The starting design was an 80-residue minibinder set against a BMC domain-containing protein from unclassified Acidobacteriota, which it met with its second and third helices and the loop between them. All structures and outcomes described here were computed, and none was measured in an experiment.

Target sequence: MKKHPAIAVVEFKDIAVGIVATDAMLKKSPIAFLKCGTISRGRYLTLIGGTTASVEEAINEGLFWGGANVLDHVLLADVHPQVYDAILGQRRPIGPGSLAIIETATVSSNVRAAELALKGTPVDLVEIRLADTGLSGKGVSIYHGELHDIEAAVDIAVGFLERTGVEVGFKIISAPHDALSKQVDASTYFGSSPVLELDGETEEEG

Starting design: DDELAFDFSSSYAEDVEQYVKKMREYRDQHFSSADGEEDRRKRVRFDRVLNAFEFAAKNGITDEELIEALIEMLKRVLSN

Co-folded model of the target and the binder:
Amino acid sequence: MKKHPAIAVVEFKDIAVGIVATDAMLKKSPIAFLKCGTISRGRYLTLIGGTTASVEEAINEGLFWGGANVLDHVLLADVHPQVYDAILGQRRPIGPGSLAIIETATVSSNVRAAELALKGTPVDLVEIRLADTGLSGKGVSIYHGELHDIEAAVDIAVGFLERTGVEVGFKIISAPHDALSKQVDASTYFGSSPVLELDGETEEEG
Amino acid sequence: DDELAFDFSSSYAEDVEQYVKKMREYRDQHFSSADGEEDRRKRVRFDRVLNAFEFAAKNGITDEELIEALIEMLKRVLSN
Repeated sequence: MKKHPAIAVVEFKDIAVGIVATDAMLKKSPIAFLKCGTISRGRYLTLIGGTTASVEEAINEGLFWGGANVLDHVLLADVHPQVYDAILGQRRPIGPGSLAIIETATVSSNVRAAELALKGTPVDLVEIRLADTGLSGKGVSIYHGELHDIEAAVDIAVGFLERTGVEVGFKIISAPHDALSKQVDASTYFGSSPVLELDGETEEEG
Repeated sequence: DDELAFDFSSSYAEDVEQYVKKMREYRDQHFSSADGEEDRRKRVRFDRVLNAFEFAAKNGITDEELIEALIEMLKRVLSN
């Protein structure tokens, strides 16, 4: 499928305002794709893509109609291919190496931080979750790579988030247990995660 | 802070290469690898940022937001 050069995300505090604003965005500009809907904390999320000019025009309309109801937004004019894929739901496998997990108070800030991390370091974006059920409005991203690259990616992402004043949490696991890697690789949703049999304590009864 | 300035030109890849070379000379003048733990930490942090500049340049990344973020990271190393 042809990838578009630009994407934008906007987060609305109230669902009704989000729906009205999204309708206005679509009427204002010939964007190439849309994904929108309710997310956790009773909020509304709108994701659009297309040419830079079309996406910019649409997001500006959404900001106008959203007003004070806009919690955050991001426009990525030359979006990294992995960020593009991840916001549309694609995941990348975990191999040997280290993991980083970055949580942010808004979806938009996580997307922007992921863009910077991936453009500055050779890490992979395993997954980005966009405030879905259980996330309480947070963005959550998981990165995989060699430890020094992961540390650099976190430095870039967290440094940016701190300068912008967004609440951020992160953790680095330098050598994740194989079982953890398998579980994260399968799913980060508790309800979708398989039961993984482990060795436990092996005892022979005499 | 003028020491950390980065100027774009029509030859972005060459500008980054020259900037990284200049910053590595600055690193060697200010953070000896044989000095104490603090200098070693600062040197590692400085190198981490310069590697990101090179990675971005090798991949044709010209995003001003990224460049500004990397410059701010260098400034933080010097202020700590």

On the binder's second helix, Phe55 lay across the target's Lys119, Gly120, Thr121 and Pro122, where a helix gives way to a loop, and Arg48 formed salt bridges with the target's Glu151 and Asp155. From the binder's loop, Ile61 and Asp63 both reached the target's Lys119. The third helix laid Leu66, Leu70 and Met73 along a largely nonpolar surface that included the target's Leu116 and Ile156, with Glu65, Glu72 and Arg76 meeting charged target residues at the margins. Each round mutated the working design, the best found up to that point, and was judged against it.

In the first round, Phe55Trp/Asp63Gln/Glu72Ile was predicted to reduce affinity sharply. The variant could not be placed reliably on the target. It had enlarged the ring beside the target's Gly120, removed the charge that paired with Lys119 and put a hydrocarbon next to Arg163, and any of these might have been responsible.

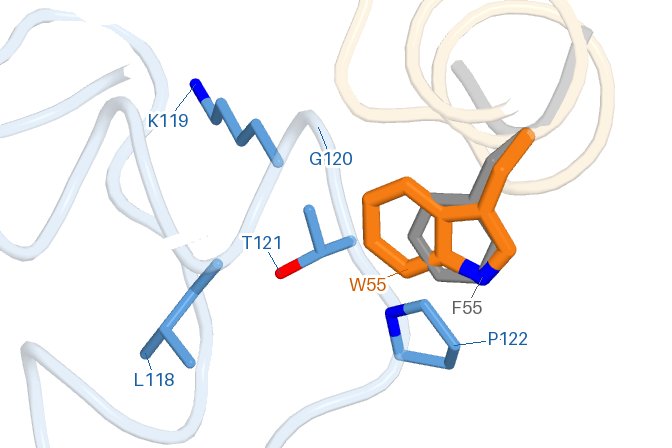
Phe55Trp overlaid on the earlier pose near target residues Leu118 to Pro122, with the old side chain gray, the new one orange and the target's residues blue. Throughout, dashed lines are the polar contacts of just the one model drawn; the text follows the consensus of the predictions, so the two can differ.

The predicted affinity after Arg76Lys was essentially unaltered. Arginine had formed a salt bridge with the target's Glu162, whereas lysine only grazed that residue, which suggested that the pairing contributed little. Arg76 was retained.

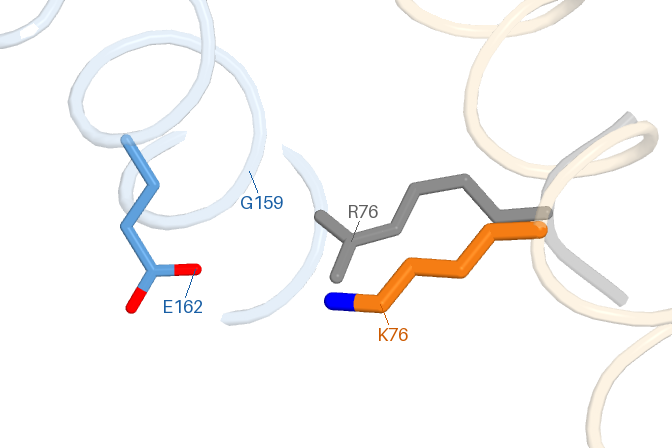
Arg76Lys with the target's Gly159 and Glu162.

The Phe55Ser/Glu65Val/Arg76Asn variant was expected to bind far less tightly, and no dependable model of its complex emerged. Serine could hardly have covered the surface that phenylalanine did. However, the side chains reaching the target's Arg112, Phe160 and Glu162 had also changed, so the loss could not be assigned to one position.

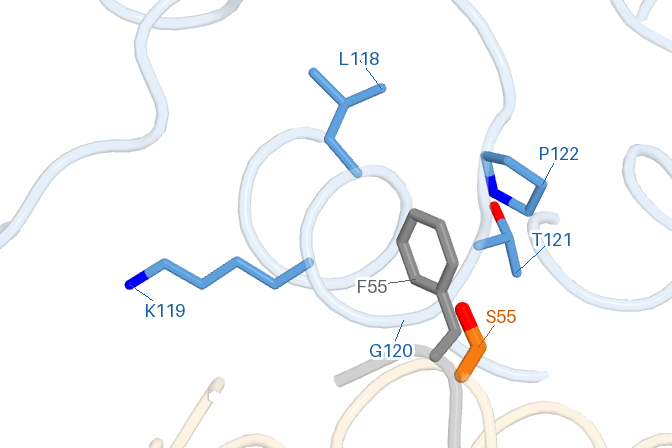
Phe55Ser with target residues Leu118 to Pro122.

The Ala69Val variant bound the target better in the prediction and became the working design. Alanine had made no lasting contact, but valine reached the target's Ile156, Gly159, Phe160 and Arg163, apparently filling vacant space with a branched, nonpolar group. Salt bridges also appeared nearby, from the binder's Asp63 to Arg112 and from its Glu68 and Glu72 to Arg163, so the benefit may have included a better fit of the neighbors.

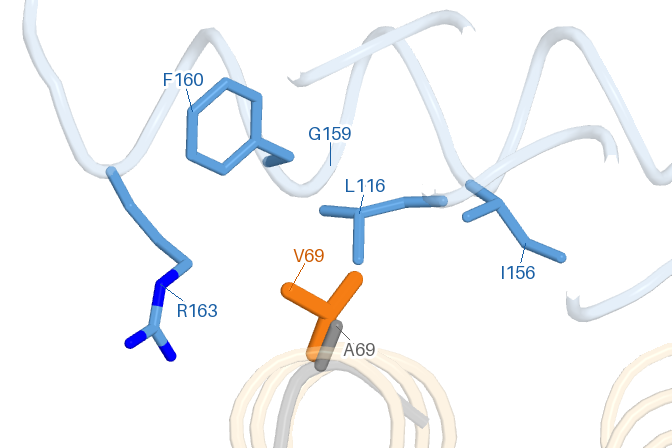
Ala69Val with the target's Leu116, Ile156, Gly159, Phe160 and Arg163.

When the binder took on Phe55Tyr/Ile61Trp/Asp63Leu, its predicted engagement was severely impaired, and its position on the target became uncertain. All three original residues had touched the target's Lys119. Leucine could not reproduce the salt bridges from Asp63 to Lys119 and Arg112, and tryptophan may have crowded the loop, but neither effect was tested alone.

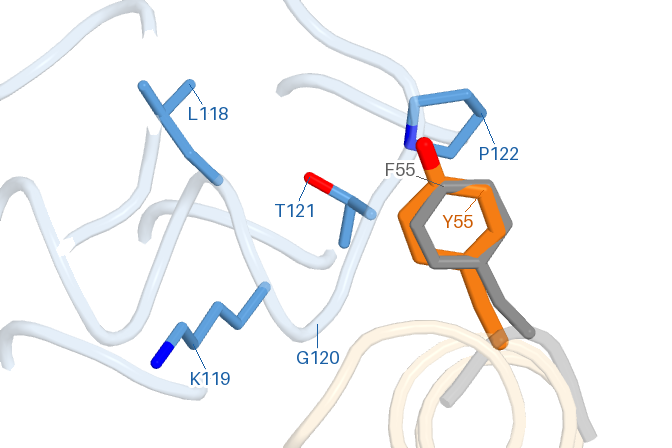
Phe55Tyr with target residues Leu118 to Pro122.

Following Glu72Asp, the complex showed about the same computed binding. The shorter acid still paired with the target's Arg163, although it no longer rested against that side chain, and neither did the binder's Val69. Either length of acid seemed adequate, and Glu72 stayed.

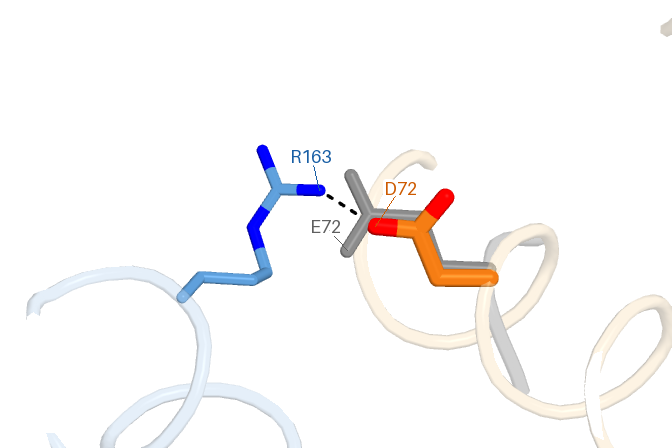
Glu72Asp with the target's Arg163.

Tyr12Thr/Asp63Glu/Val69Ile was predicted to enhance affinity, and all three mutations entered the working design. Position 12 had no persistent contact with the target in either form, and Glu63 kept the salt bridges to Arg112 and Lys119. Ile69 brought an extra carbon to the target's Ile156, Phe160 and Arg163 while giving up Gly159. Elsewhere, the binder's Arg48 moved from Ala152 toward His148, and its Ala52 and Glu65 eased away from Gly120 and Arg112, respectively. This round alone could not apportion the gain.

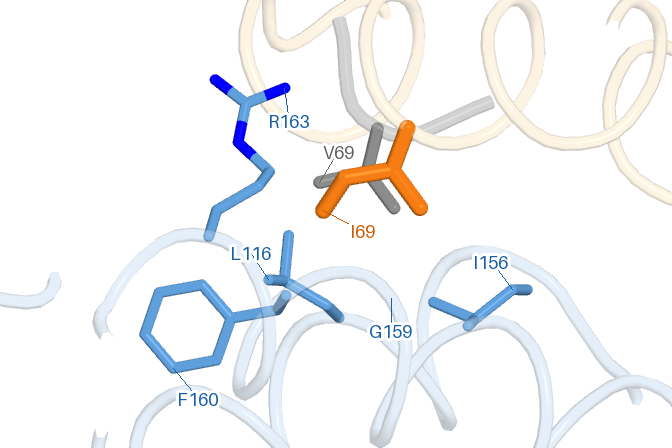
Val69Ile with the target's Leu116, Ile156, Gly159, Phe160 and Arg163.

With the reversion Ile69Val, predicted affinity was compromised. Valine regained the target's Gly159 but lost Arg163, and the binder's Arg48 no longer lay against His148. Because nothing else had been mutated, the comparison showed that isoleucine was preferred here, probably because it filled the space beside Ile156 and Phe160 more completely. Ile69 was kept.

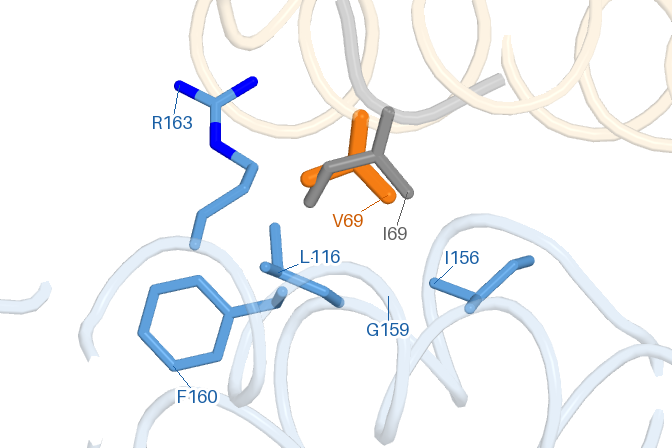
Ile69Val with the target's Leu116, Ile156, Gly159, Phe160 and Arg163.

The Leu4Asp variant was expected to bind much less tightly. Neither residue made a sustained contact with the target, and the small rearrangements around the binder's Arg48 and Ile69 did not explain so large a loss. Adding a charge to an already acidic N-terminus, in place of a nonpolar group, may have disturbed the binder's own fold.

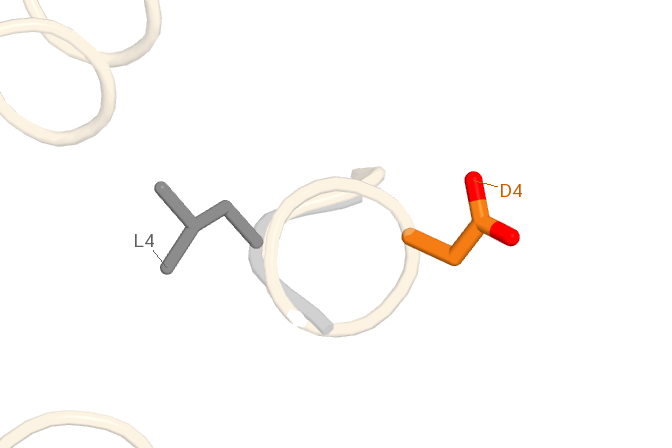
Leu4Asp, with the old binder overlaid on the new pose and no target residue near enough to be drawn.

The Ala34Val/Ile69Val/Glu72Asp variant bound worse in the model. Position 34 stayed clear of the target, and Asp72 preserved the salt bridge to Arg163. Val69 touched Ile156 and Phe160 but again fell short of Arg163, and the binder's Arg48 again slipped from His148. The return to valine, already unfavorable alone, was the likeliest cause.

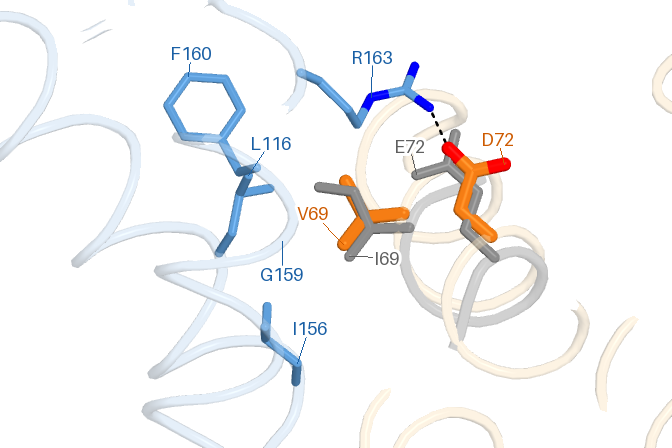
Ile69Val and Glu72Asp with the target's Ile156, Phe160 and Arg163 among the residues drawn.

With Arg48Tyr/Glu68Asp/Met73Val, predicted engagement was greatly impaired, and no trustworthy binding geometry was found. Arg48 had hydrogen-bonded to the target's His148 and paired with Glu151, a charge interaction that tyrosine could not supply. The other mutations shortened the side chains that reached Arg163 and lay along Asp155 and Ile156, so several supports may have weakened together.

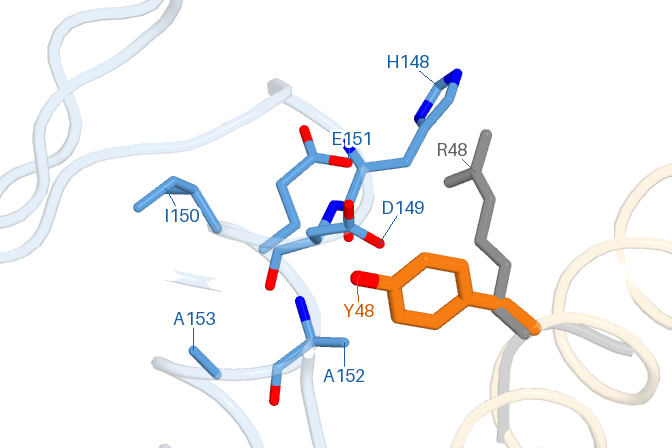
Arg48Tyr overlaid on the earlier pose near target residues His148 to Ala153.

Following Arg48Gln/Leu66Asp/Ile69Glu, computed binding fell steeply, again without a well-defined complex. Leu66 and Ile69 had together covered the target's Leu116, Ile156 and Phe160. Carboxylates are costly to remove from water and would have been poor partners for that surface, although the charge lost at position 48 may also have contributed.

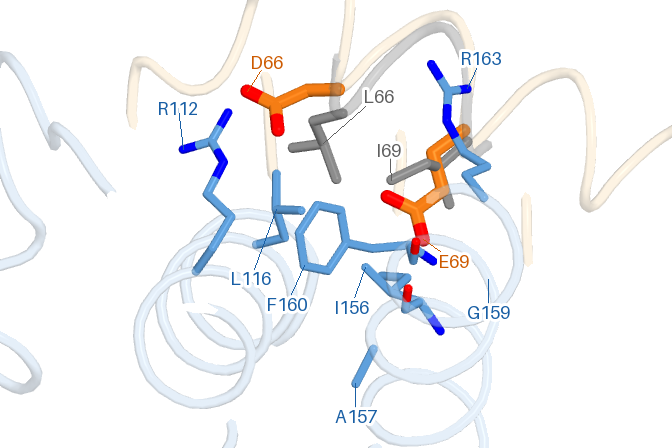
Ile69Glu and Leu66Asp overlaid on the earlier pose near the target's Leu116, Ile156, Phe160 and Arg163.

Phe55Tyr on its own was predicted to preserve affinity. Tyrosine covered the same target residues, Lys119 to Pro122, and its hydroxyl brought no evident gain or penalty. The earlier loss with Phe55Tyr/Ile61Trp/Asp63Leu therefore probably arose from the loop mutations. The working design kept Phe55.

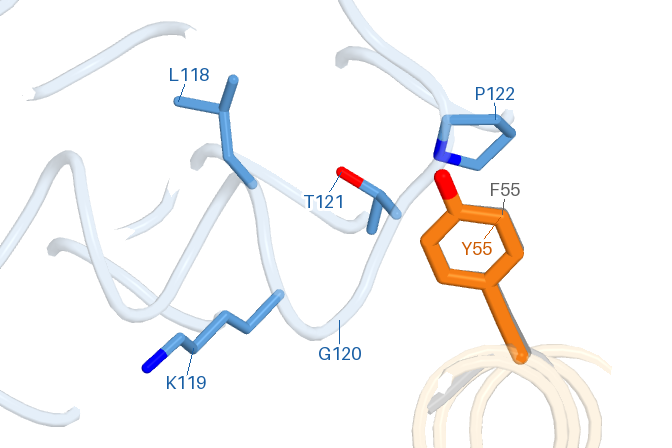
Phe55Tyr with target residues Leu118 to Pro122.

Predicted affinity for Ala56Gly/Glu63Asp/Met73His was heavily compromised. Asp63 retained the salt bridges to the target's Arg112 and Lys119, and position 56 remained at the fringe of Lys119. His73 gained a hydrogen bond to the backbone of Asp155 but lost methionine's contact with Ile156, while the binder's Leu66 and Ile69 drew away from Leu116 and Ile156, respectively. The new bond apparently did not offset the looser nonpolar fit, and glycine may also have destabilized the second helix.

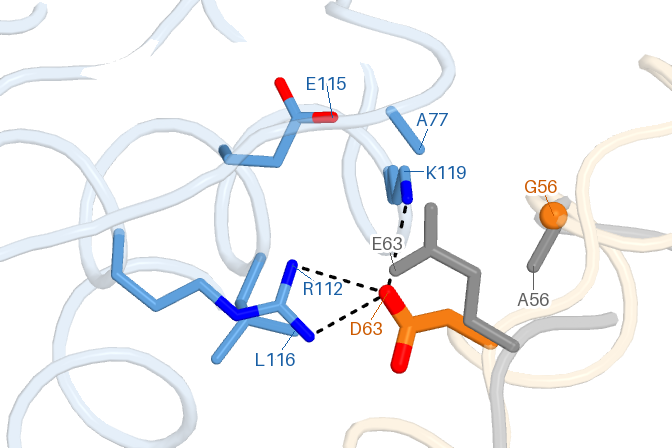
Glu63Asp and Ala56Gly with the target's Arg112, Glu115, Leu116 and Lys119.

The Phe55Asn variant was expected to bind far less tightly. Where the ring had lain across the target's Lys119, Gly120, Thr121 and Pro122, the small polar amide only skimmed them. Glycine leaves its backbone exposed and proline offers a nonpolar ring, so this stretch plausibly needed a broad, flat partner, which both phenylalanine and tyrosine provided.

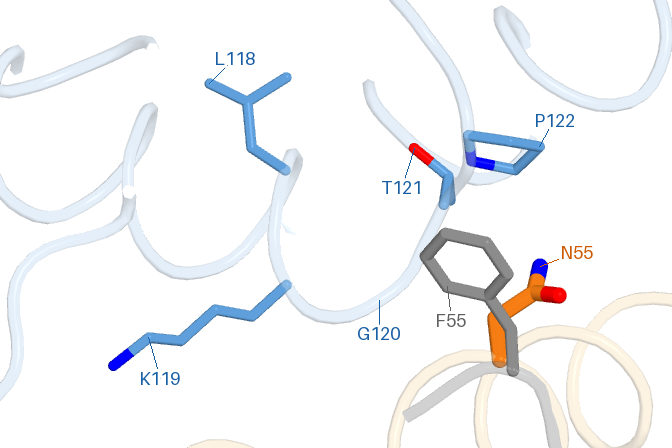
Phe55Asn with target residues Leu118 to Pro122.

The Glu65Asp variant bound worse in the prediction. Aspartate kept the salt bridge to the target's Arg112 but lost the contact with Phe160, and the binder's Leu66 and Ile69 lost theirs with Leu116 and Arg163, respectively. Reaching the aromatic ring thus seemed to matter in a way that charge could not replace.

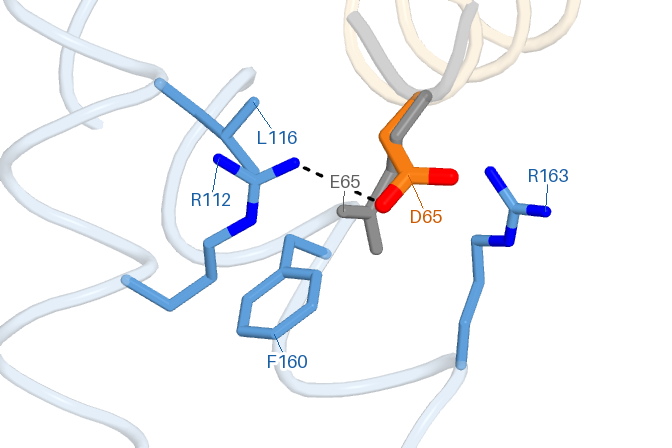
Glu65Asp with the target's Arg112, Leu116, Phe160 and Arg163.

Once the binder carried Arg48Asn/Ala52Gly/Glu68Met, its modelled engagement was greatly impaired. Asn48 held neither the target's His148 nor Glu151, and Gly52 only brushed Gly120. Met68 could not form a salt bridge with Arg163, and the one from the binder's Glu72 vanished as well. Polar contacts had gone at separate parts of the interface, leaving no single mutation to blame.

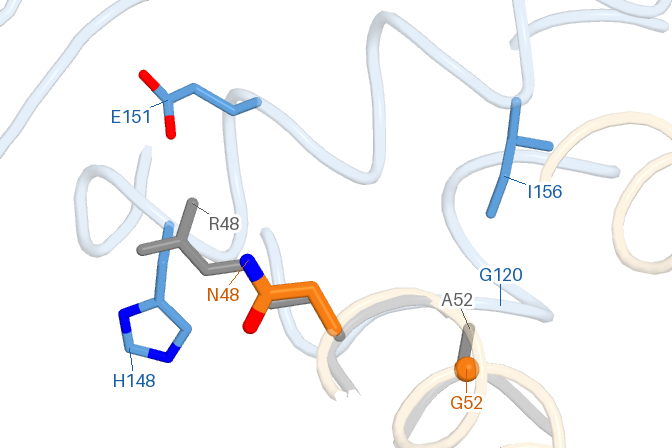
Arg48Asn and Ala52Gly with the target's Gly120, His148, Glu151 and Ile156.

Following Ala52Ser/Phe55Tyr/Glu65Leu, the complex showed improved predicted binding, and the variant became the working design. Where alanine had scarcely reached the target, Ser52 hydrogen-bonded to the backbone of Gly120. Leu65 gave up the salt bridge to Arg112, as did the neighboring Glu63, but lay against both Leu116 and Phe160. Tyr55 kept the ring's contacts and had been neutral alone, so the gain probably came from Ser52, Leu65 or both.

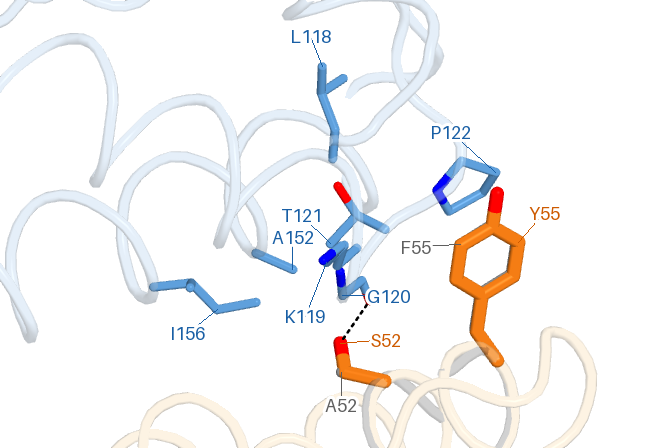
Phe55Tyr and Ala52Ser with the target's Lys119 to Pro122, Ala152 and Ile156.

That variant was the best design overall. It differed from the start by Tyr12Thr/Ala52Ser/Phe55Tyr/Asp63Glu/Glu65Leu/Ala69Ile and was predicted to bind far better, with a confidently modelled interface.

Final design: DDELAFDFSSSTAEDVEQYVKKMREYRDQHFSSADGEEDRRKRVRFDRVLNSFEYAAKNGITEELLIEILIEMLKRVLSN

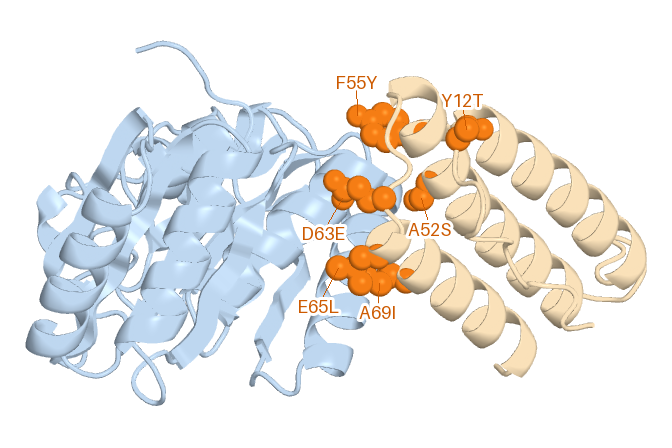
The final complex, with the target pale blue, the binder pale orange and the side chains that differ from the start shown as orange spheres.

For this target, the predictions favored nonpolar coverage of Leu116, Ile156 and Phe160, together with an aromatic ring over Lys119 to Pro122. The clearest evidence came from binder position 69, where valine surpassed alanine and isoleucine surpassed valine, and position 55, where phenylalanine and tyrosine served about equally. The best design completed that surface with Leu65, Leu66, Leu70 and Met73, and offered the hydroxyl of Ser52 to the target's Gly120 backbone, although none of these was tested alone.

Around the rim, the favored designs kept Arg48 toward the target's His148, an acid at position 63 toward Lys119, and acids at 68 and 72 toward Arg163. Conservative exchanges were tolerated at 72 and 76. The predictions argued against a small polar residue at 55, a shorter acid at 65 and aspartate in place of Leu4, even though that residue lay away from the target. Less certainly, because the mutations came in groups, they also disfavored charges at 66 and 69, replacement of Arg48 or Met73, and loss of the acid at 63.